# Working a nanobody against a bacterial DUF1330 domain, swap by swap

The surface the binder covers is mostly helical. Its helices offer M99, V102, Q103, F106, A107, Q112, M115, A116 and H119, a strand adds V129, and a loop running from P8 to P15 lies alongside. It is a greasy patch centered on F106, with polar groups such as Q103, Q112 and H119 set around it. The target is a bacterial protein with a DUF1330 domain, and the binder is a nanobody, a single antibody domain that reaches its target mainly through three loops, CDR1 to CDR3.

Target sequence: MPKAVPAPMSLMKSPAPASRERGARGAETQQTPRRKPMPAYVVAMMSIHDPLTYREYTDRTPSTVKKYGGKFLTRGEPVTTVEGEEYKDRMVILQFPSMAQVQAWFADPAYQEAMAFRHAASTMQLLVVQEGGANTEDPNPNL

Starting binder sequence: QVQLQESGGGLVQPGGSLRLSCAASGTISNIFIIGWYRQAPGKERELVASISNSDDTDYAESVEGRFTISRDNVKNTLYLQMNSLKPEDTAMYYCRDFARDSWGQGTQVTVSS

Predicted structure:
């Protein structure tokens, strides 16, 4: 009977090499900006075939988004296609403080109930999440 | 679009262990959040455990410390290790893709007292 306690607790204890910080270095102190959590951007593209049912979704989502620190950057405004095939459907872009908050939002019971209306009323063409920041200052970003 | 298939359920004595498996038809690391629900007779489905594609986990209070969710991206399989099983854990267990709202058919776990 060896595994009564889950291993996740012991995994959380290994992240910091704190025992190495004994050198007295005054080079980069409080002025160095701390790396902040990368924001996460949700992009959703879908067609709506039942607008009345879809409103049940849109009525419920703002409070669930706010609960996890998110905000709408767009919410279905008209899209201008600059290049490629014309995009004619709905696009919504949200920003959350982190990937973890997007994941918590998706698992939230209130959002889960709202999502059923979206599934019933629309066809999702693309739903993706991208963390920002890693490449934005790199003059030679990975492709 | 994602097909999920559970296995590993069965009859076990109190205090025993089982490992449930959920095979996914696509690449499991592409599933944003996947997890396990259970439904006991006469009750509603309840969340048991979830894991994100970043390996962040969450557990229902009733199973924390006894159950462990994990995934194996090579085998394309989600697992639920259930230890110290109690009669209250008796239920049909389901694997679910949270975002697509896709469910498997379930696997029965029975803990006889």
């Amino acid at each position: 009977m060896p595994k009564a306690v889950p291993a996740p607790m012991s995994l959380m204890k290994s992240p910091a090499p704190a025992s190495r910080e004994r050198g007295a270095r005054g080079a980069e102190t409080q002025q160095t900006p701390r790396r902040k959590p990368m924001p996460a951007y949700v992009v959703a593209m879908m067609s709506i075939h039942d607008p009345l049912t879809y409103r049940e979704y849109t009525d419920r989502t703002p409070s669930t988004v706010k609960k996890y620190g998110g905000k709408f950057l767009t919410r279905g405004e008209p899209v201008t296609t600059v290049e490629g095939e014309e995009y004619k459907d709905r696009m919504v872009i949200l920003q959350f403080p982190s990937m973890a908050q997007v994941q918590a939002w998706f698992a939230d019971p209130a959002y889960q109930e709202a999502m059923a209306f979206r599934h019933a009323a629309s066809t999702m063409q693309l739903l993706v999440v991208q963390e920002g920041g890693a490449n934005t200052e790199d003059p030679n970003p990975n492709l | 679009q994602v097909q999920l298939q559970e296995s590993g359920g069965g009859l076990v004595q109190p205090g025993g262990s089982l490992r449930l498996s959920c095979a996914a038809s696509g690449t499991i690391s592409n599933i944003f959040i996947i997890g396990w629900y259970r439904q006991a007779p006469g009750k509603e489905r309840e969340l048991v455990a979830s894991i994100s594609n970043s390996d962040d986990t969450d557990y229902a209070e009733s199973v924390e410390g006894r159950f462990t969710i994990s995934r194996d991206n090579v085998k394309n399989t989600l697992y639920l290790q259930m230890n110290s099983l109690k009669p209250e854990d008796t239920a049909m267990y389901y694997c679910r893709d949270f975002a697509r709202d896709s469910w498997g058919q379930g696997t029965q776990v029975t803990v006889s007292s």

Both chains are numbered sequentially from their first residue, not by an antibody scheme. In the starting model, the binder's F32 (CDR1) sits among M99, V102, Q103, F106 and V129. S52, N53 and S54 (CDR2) hydrogen-bond to Q103. In CDR3, R96 hydrogen-bonds to Q112, F98 rests on A107, and A99 lies against F106 while its backbone hydrogen-bonds to H119.

The structures and the direction of every binding change here are computed predictions; no measurement has confirmed them.

Each step tests one or more swaps on the parent, the best design so far. Try to answer each question before reading on.

## Step 1: S54D

Claim: the S54D variant is a better binder than the parent. Agree or disagree?

Disagree; it is predicted to be about equal, so the parent stays as it was. S54 is in CDR2 and hydrogen-bonds to the target's Q103. D54 makes the same bond, though the modelled pose shifts. The swap adds a negative charge to a loop that already holds D55, D56 and D58, and that crowding may cancel any gain.

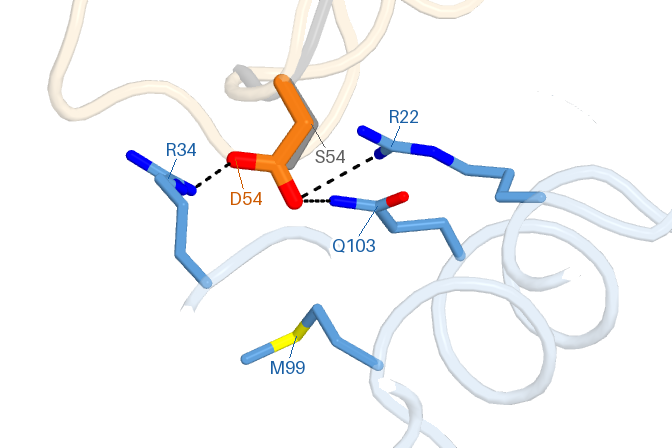
S54D in gray (old side chain) and orange (new), with target residues R22, R34, M99 and Q103 in blue and the old binder laid onto the new pose. These views use one predicted model apiece and draw its polar contacts as dashes; the text goes by what most predictions agree on, which may be fewer bonds.

## Step 2: D58T and A99S

Rate D58T plus A99S: helps, hurts, or neutral?

Helps, by prediction, and the pair becomes the new parent. D58, in CDR2, has no steady contact with the target, whereas T58 lightly meets M12 and P15. At 99, in CDR3, serine keeps what alanine had: contact with F106 and a backbone hydrogen bond to H119. Elsewhere, F98 gains contact with Q112, and D101 gains contact and a hydrogen bond with H119. Losing an unpaired charge at 58 may help, but the two swaps came together and neither can take the credit.

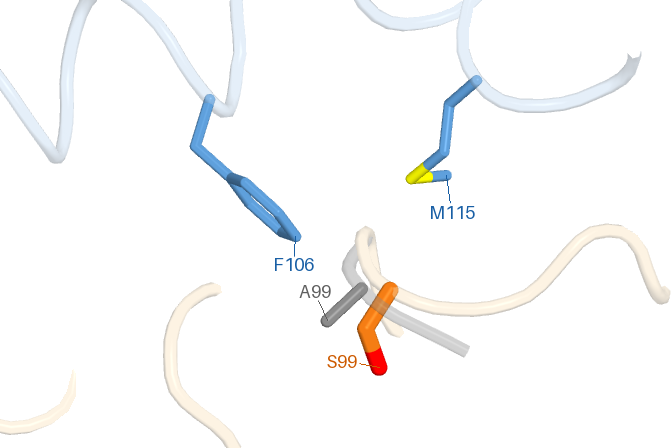
A99S beside target residues F106 and M115, with the old binder laid onto the new pose.

## Step 3: S52Y, D56K and F98M

I'm planning to introduce S52Y, D56K and F98M together. What happens to binding?

Binding is predicted to decrease, so the parent is kept. In CDR2, S52 gives up its hydrogen bond to Q103; Y52 lies against Q103 and A107 instead. D56 had only a slight contact with Q103, and K56 has none that lasts. In CDR3, F98 rested on F106, A107 and Q112; M98 keeps only the backbone hydrogen bond to Q112. I33 also loses Q103 and F106, and D101 loses its bond to H119. Swapping an aromatic ring for a flexible chain at 98 is a plausible part of the cost, but the three swaps can't be separated.

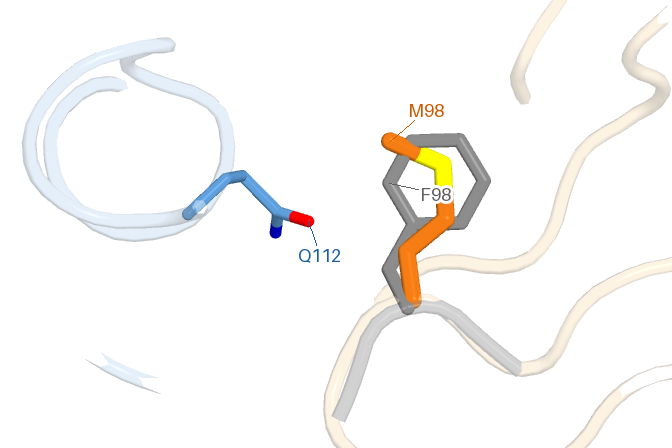
F98M beside target residue Q112, with the old binder laid onto the new pose.

## Step 4: Y59W

Could Y59W boost the binder's hold on the target?

No, it is predicted to weaken binding, and the parent stands. Y59, at the end of CDR2, only grazes M12, and W59 only grazes S14. The clearer change is in CDR3, where D101 loses both its contact and its hydrogen bond with H119. The bulkier side chain may disturb the pose for little local return, though the contacts only hint at this.

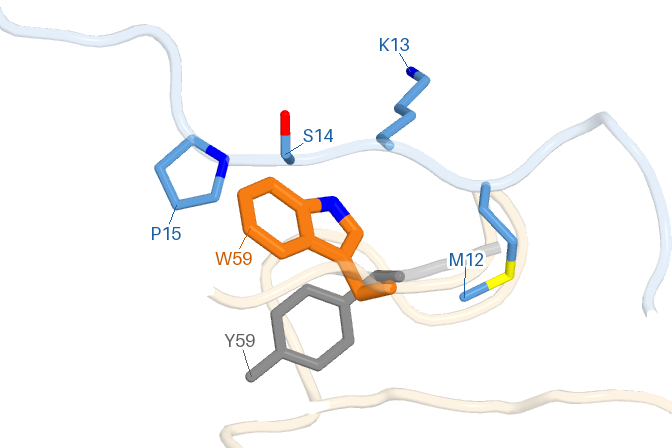
Y59W beside target residues M12, K13, S14 and P15.

## Step 5: F98Y

Kindly let me know what you would expect F98Y to do to the strength of binding, if anything.

Probably weaken it, and by a large margin in the predictions; the parent is unchanged. F98 touches F106, A107 and Q112 from CDR3. Y98 keeps A107, Q112 and the backbone hydrogen bond to Q112 but loses F106, and D101 loses its bond to H119. The two side chains differ by one hydroxyl, so a likely reason is that a polar group sits poorly in this greasy spot.

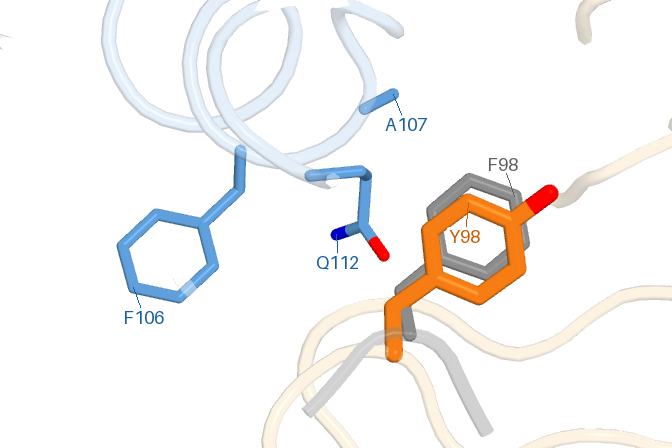
F98Y beside target residues F106, A107 and Q112.

## Step 6: D56H

Claim: the D56H variant is a better binder than the parent. Agree or disagree?

Agree; it is predicted to bind better, and it becomes the new parent. D56, in CDR2, makes only slight contact with Q103, while H56 lies firmly against it. The gain plausibly comes from trading a small charged group for a broader ring that can cover the glutamine.

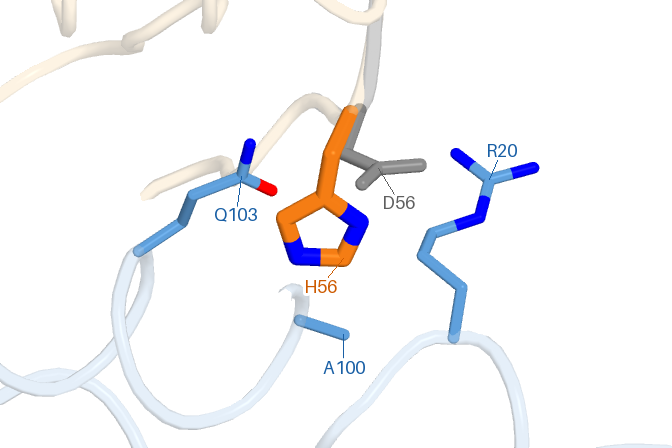
D56H beside target residues R20, A100 and Q103, with the old binder laid onto the new pose.

## Step 7: S54D

Rate S54D, now on this newer parent: helps, hurts, or neutral?

Helps, according to the model, and D54 is carried forward. As in step 1, serine and aspartate both hydrogen-bond to Q103, so the listed contact doesn't explain the gain. What differs is the background: positions 56 and 58 no longer carry negative charges. D54 may therefore face less repulsion from its own loop.

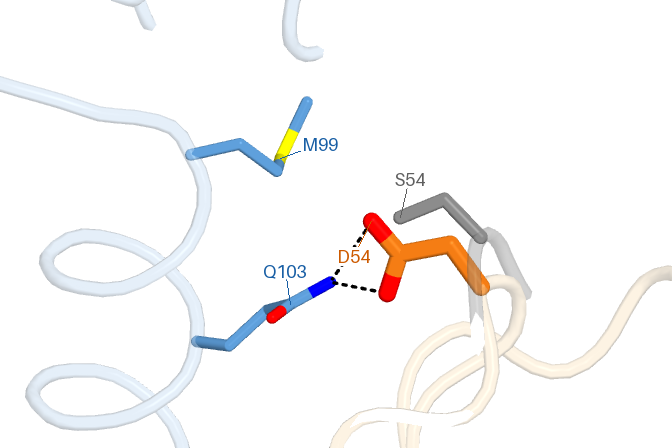
S54D beside target residues M99 and Q103.

## Step 8: S52T, S99A and D101T

I'm planning to introduce S52T, S99A and D101T. What happens to binding?

Binding is predicted to increase, and all three swaps join the parent. T52 gives up serine's hydrogen bond to Q103 but stays against that residue, while neighboring N53 gains a bond to it. A99 keeps the contact with F106 and the backbone bond to H119 that S99 had. In CDR3, D101 trades its hydrogen bond to H119 for T101's contact with both A116 and H119. Threonine's methyl group probably suits A116 better than a charge does, but the three swaps share the credit.

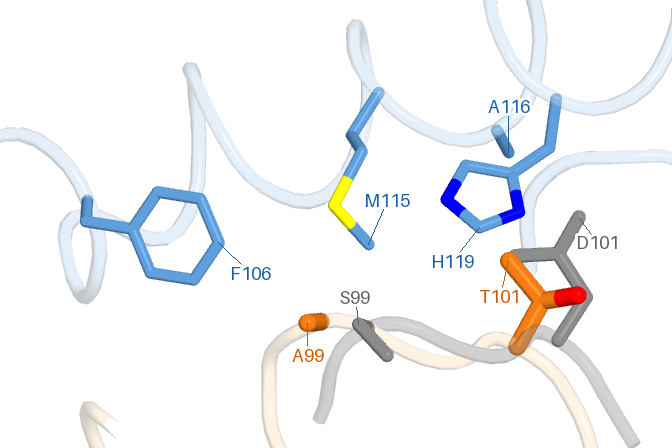
D101T and S99A beside target residues F106, M115, A116 and H119.

## Step 9: F32L

Could F32L boost binding to the target?

No, it is predicted to weaken binding, and by a large margin; the parent stays. F32 is the CDR1 residue set among M99, V102, Q103, F106 and V129. With L32, the model no longer settles on a trustworthy placement, so no new contacts can be read. Leucine is greasy too, which suggests that the size and flatness of the aromatic ring matter here.

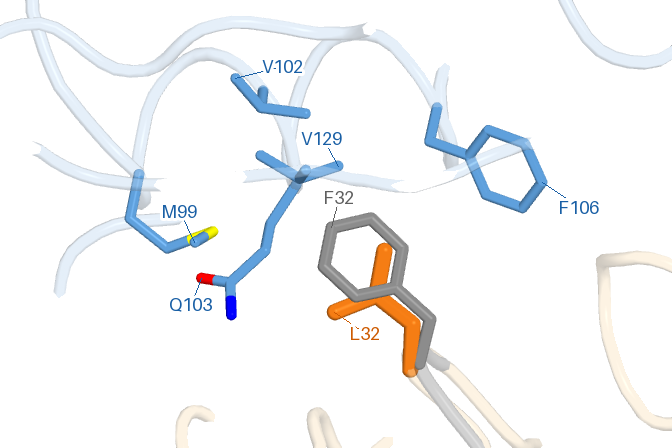
F32L beside target residues M99, V102, Q103, F106 and V129, with the variant laid onto the earlier design's pose.

## Step 10: A99V

Kindly let me know what you would expect A99V to do to the strength of binding, if anything.

Probably weaken it, so the parent is retained. V99 keeps both the contact with F106 and the backbone bond to H119. The losses are elsewhere: I33 leaves A107, Y37 leaves M9, and F98 leaves F106. The extra bulk of valine may push the binder slightly out of place.

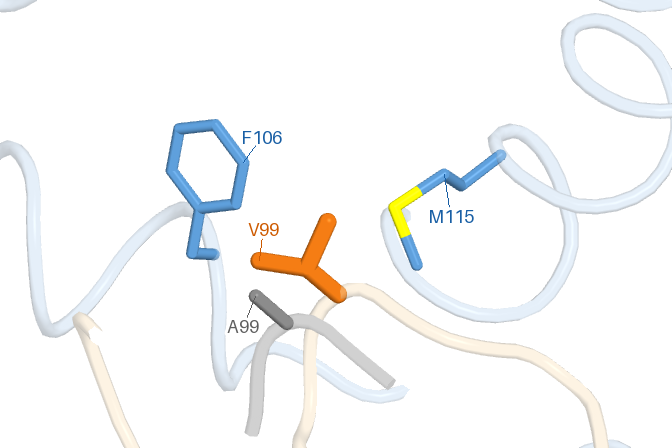
A99V beside target residues F106 and M115.

## Step 11: Y59R

Claim: the Y59R variant is a better binder than the parent. Agree or disagree?

Disagree; it is predicted to be about equal, and the parent is not replaced. Y59 lightly meets M12 and K13, while R59 lightly meets G23. Y37, in the framework, also loses M9. With such faint contact on either side of the swap, arginine probably has little to gain or lose here.

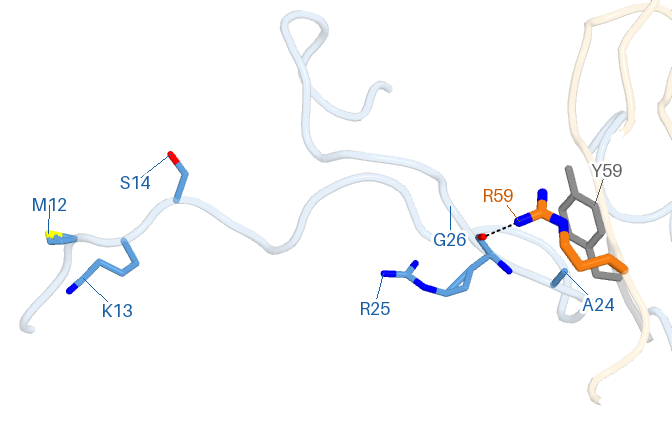
Y59R beside target residues M12, K13, S14, A24, R25 and G26.

## Step 12: F98W

Rate F98W: helps, hurts, or neutral?

Hurts, and badly, in the predictions; F98 stays in the parent. It touches F106, A107 and Q112 and has a backbone bond to Q112. With W98, the model finds no placement it can trust. Tryptophan is aromatic but larger, so the space around 98 is probably too tight for it.

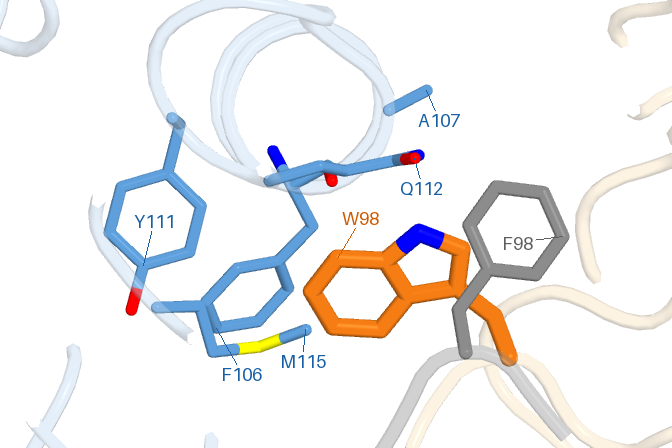
F98W beside target residues F106, A107, Y111, Q112 and M115.

## Step 13: F32M

I'm planning to introduce F32M. What happens to binding?

Binding is predicted to decrease sharply, and the parent keeps F32. As with leucine at this position, the modelled complex loses its dependable pose, and with it the contacts to M99, V102, Q103, F106 and V129. Methionine is greasy and fairly long but has no ring, which again points to the aromatic side chain.

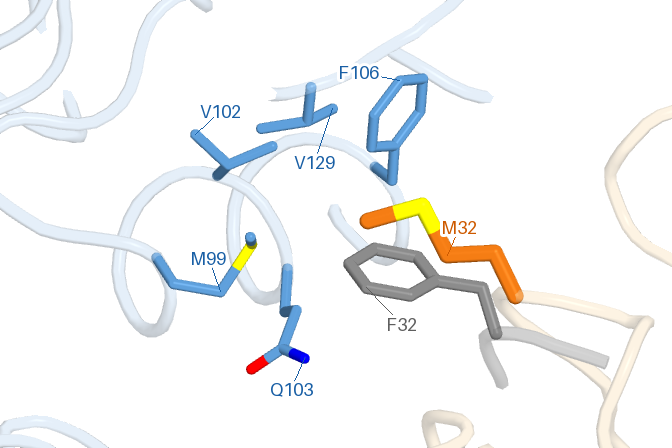
F32M beside target residues M99, V102, Q103, F106 and V129.

## Step 14: D54E

Could D54E boost the binder's strength?

No, it is predicted to weaken binding, and D54 is kept. D54 hydrogen-bonds to Q103. E54 carries the same charge on a longer side chain, loses that bond, and ends up close to the target's E131, where like charges should repel. Y37 also loses M9.

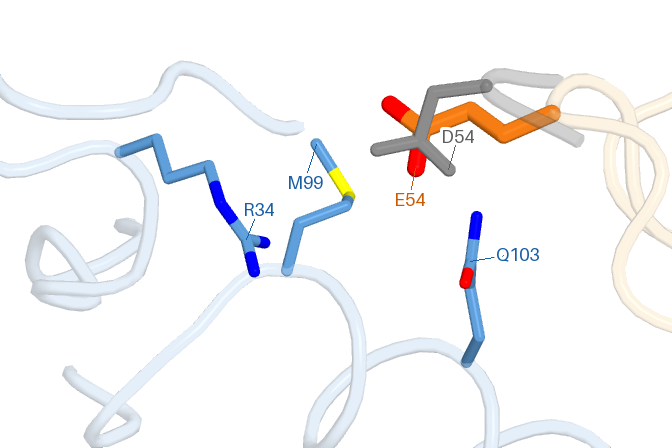
D54E beside target residues R34, M99 and Q103.

## Step 15: I33F

Kindly let me know what you would expect I33F to do to the strength of binding, if anything.

Probably weaken it, with a large predicted drop, so I33 remains. This CDR1 residue lies against Q103, F106 and A107. With F33, the model can't place the binder reliably. The ring is probably too bulky for a spot that isoleucine already fills.

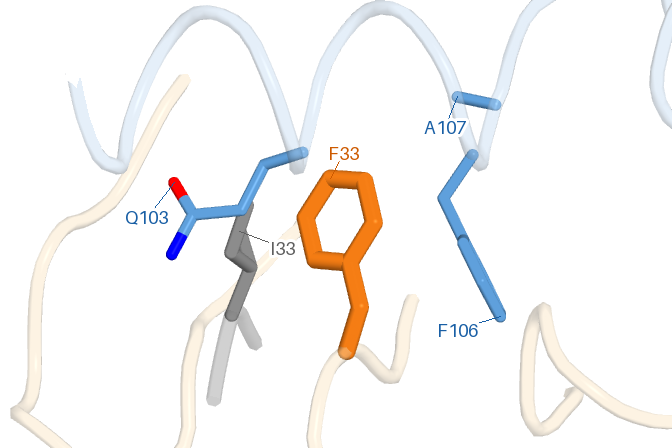
I33F beside target residues Q103, F106 and A107.

## Step 16: T52L, H56M and Y59W

Claim: the variant with T52L, H56M and Y59W is a better binder than the parent. Agree or disagree?

Disagree; it is predicted to bind worse, and the parent holds. L52 stays against Q103, as T52 did. M56 leaves Q103 for R20. W59 gains a backbone-to-backbone hydrogen bond with K13 and contact with K13, S14 and P15. Against that, D54 loses its hydrogen bond to Q103 and Y37 loses M9. The new loop contacts may not repay the loss at Q103, but no single swap can be blamed.

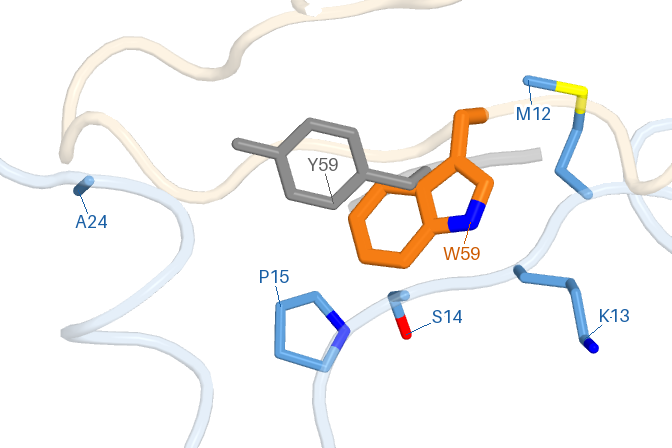
Y59W beside target residues M12, K13, S14, P15 and A24.

## The best design

The best design overall is the parent set in step 8. It differs from the start by S52T, S54D, D56H, D58T and D101T, and it is predicted to bind far better.

Final binder sequence: QVQLQESGGGLVQPGGSLRLSCAASGTISNIFIIGWYRQAPGKERELVASITNDDHTTYAESVEGRFTISRDNVKNTLYLQMNSLKPEDTAMYYCRDFARTSWGQGTQVTVSS

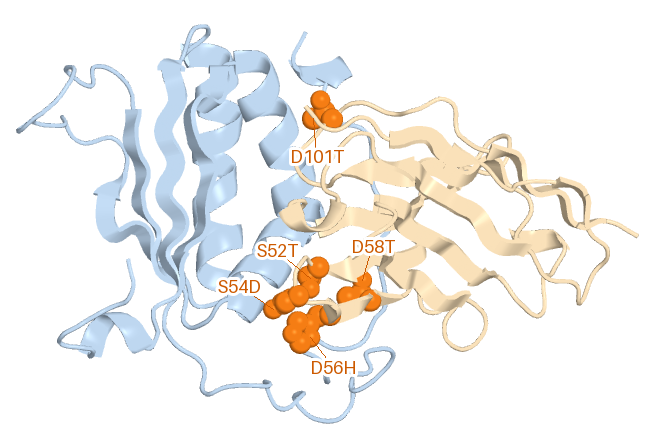
The whole final complex, with the target pale blue, the binder pale orange, and the side chains that differ from the start shown as orange spheres.

## What this target wants from a binder

The predictions favor a greasy core that is matched closely. Position 32 wants phenylalanine, since leucine and methionine both fail badly. Position 98 also wants phenylalanine: tyrosine and tryptophan cost a great deal, and methionine was part of a losing set. Position 33 wants isoleucine rather than a bulky ring. Position 99 wants something small; alanine and serine both appear in winning designs, while valine is predicted to be worse.

Around that core, Q103 rewards attention from CDR2. N53 and D54 hydrogen-bond to it in the final model, and T52 and H56 lie near it. Aspartate at 54 is predicted to help only in the later background, perhaps because its neighbors at 56 and 58 are no longer acidic, and glutamate there seems too long. Threonine at 52, 58 and 101 belongs to winning sets, but its separate effects are untested. Position 59 is more forgiving of arginine than of tryptophan, which loses alone and in a set.

The things to avoid are added bulk at 33, 98 and 99, a polar group on the ring at 98, the loss of the ring at 32, and, more tentatively, crowded negative charge in CDR2. It also pays to look beyond the swapped residue, because a losing swap such as A99V can keep its own contacts while others slip away.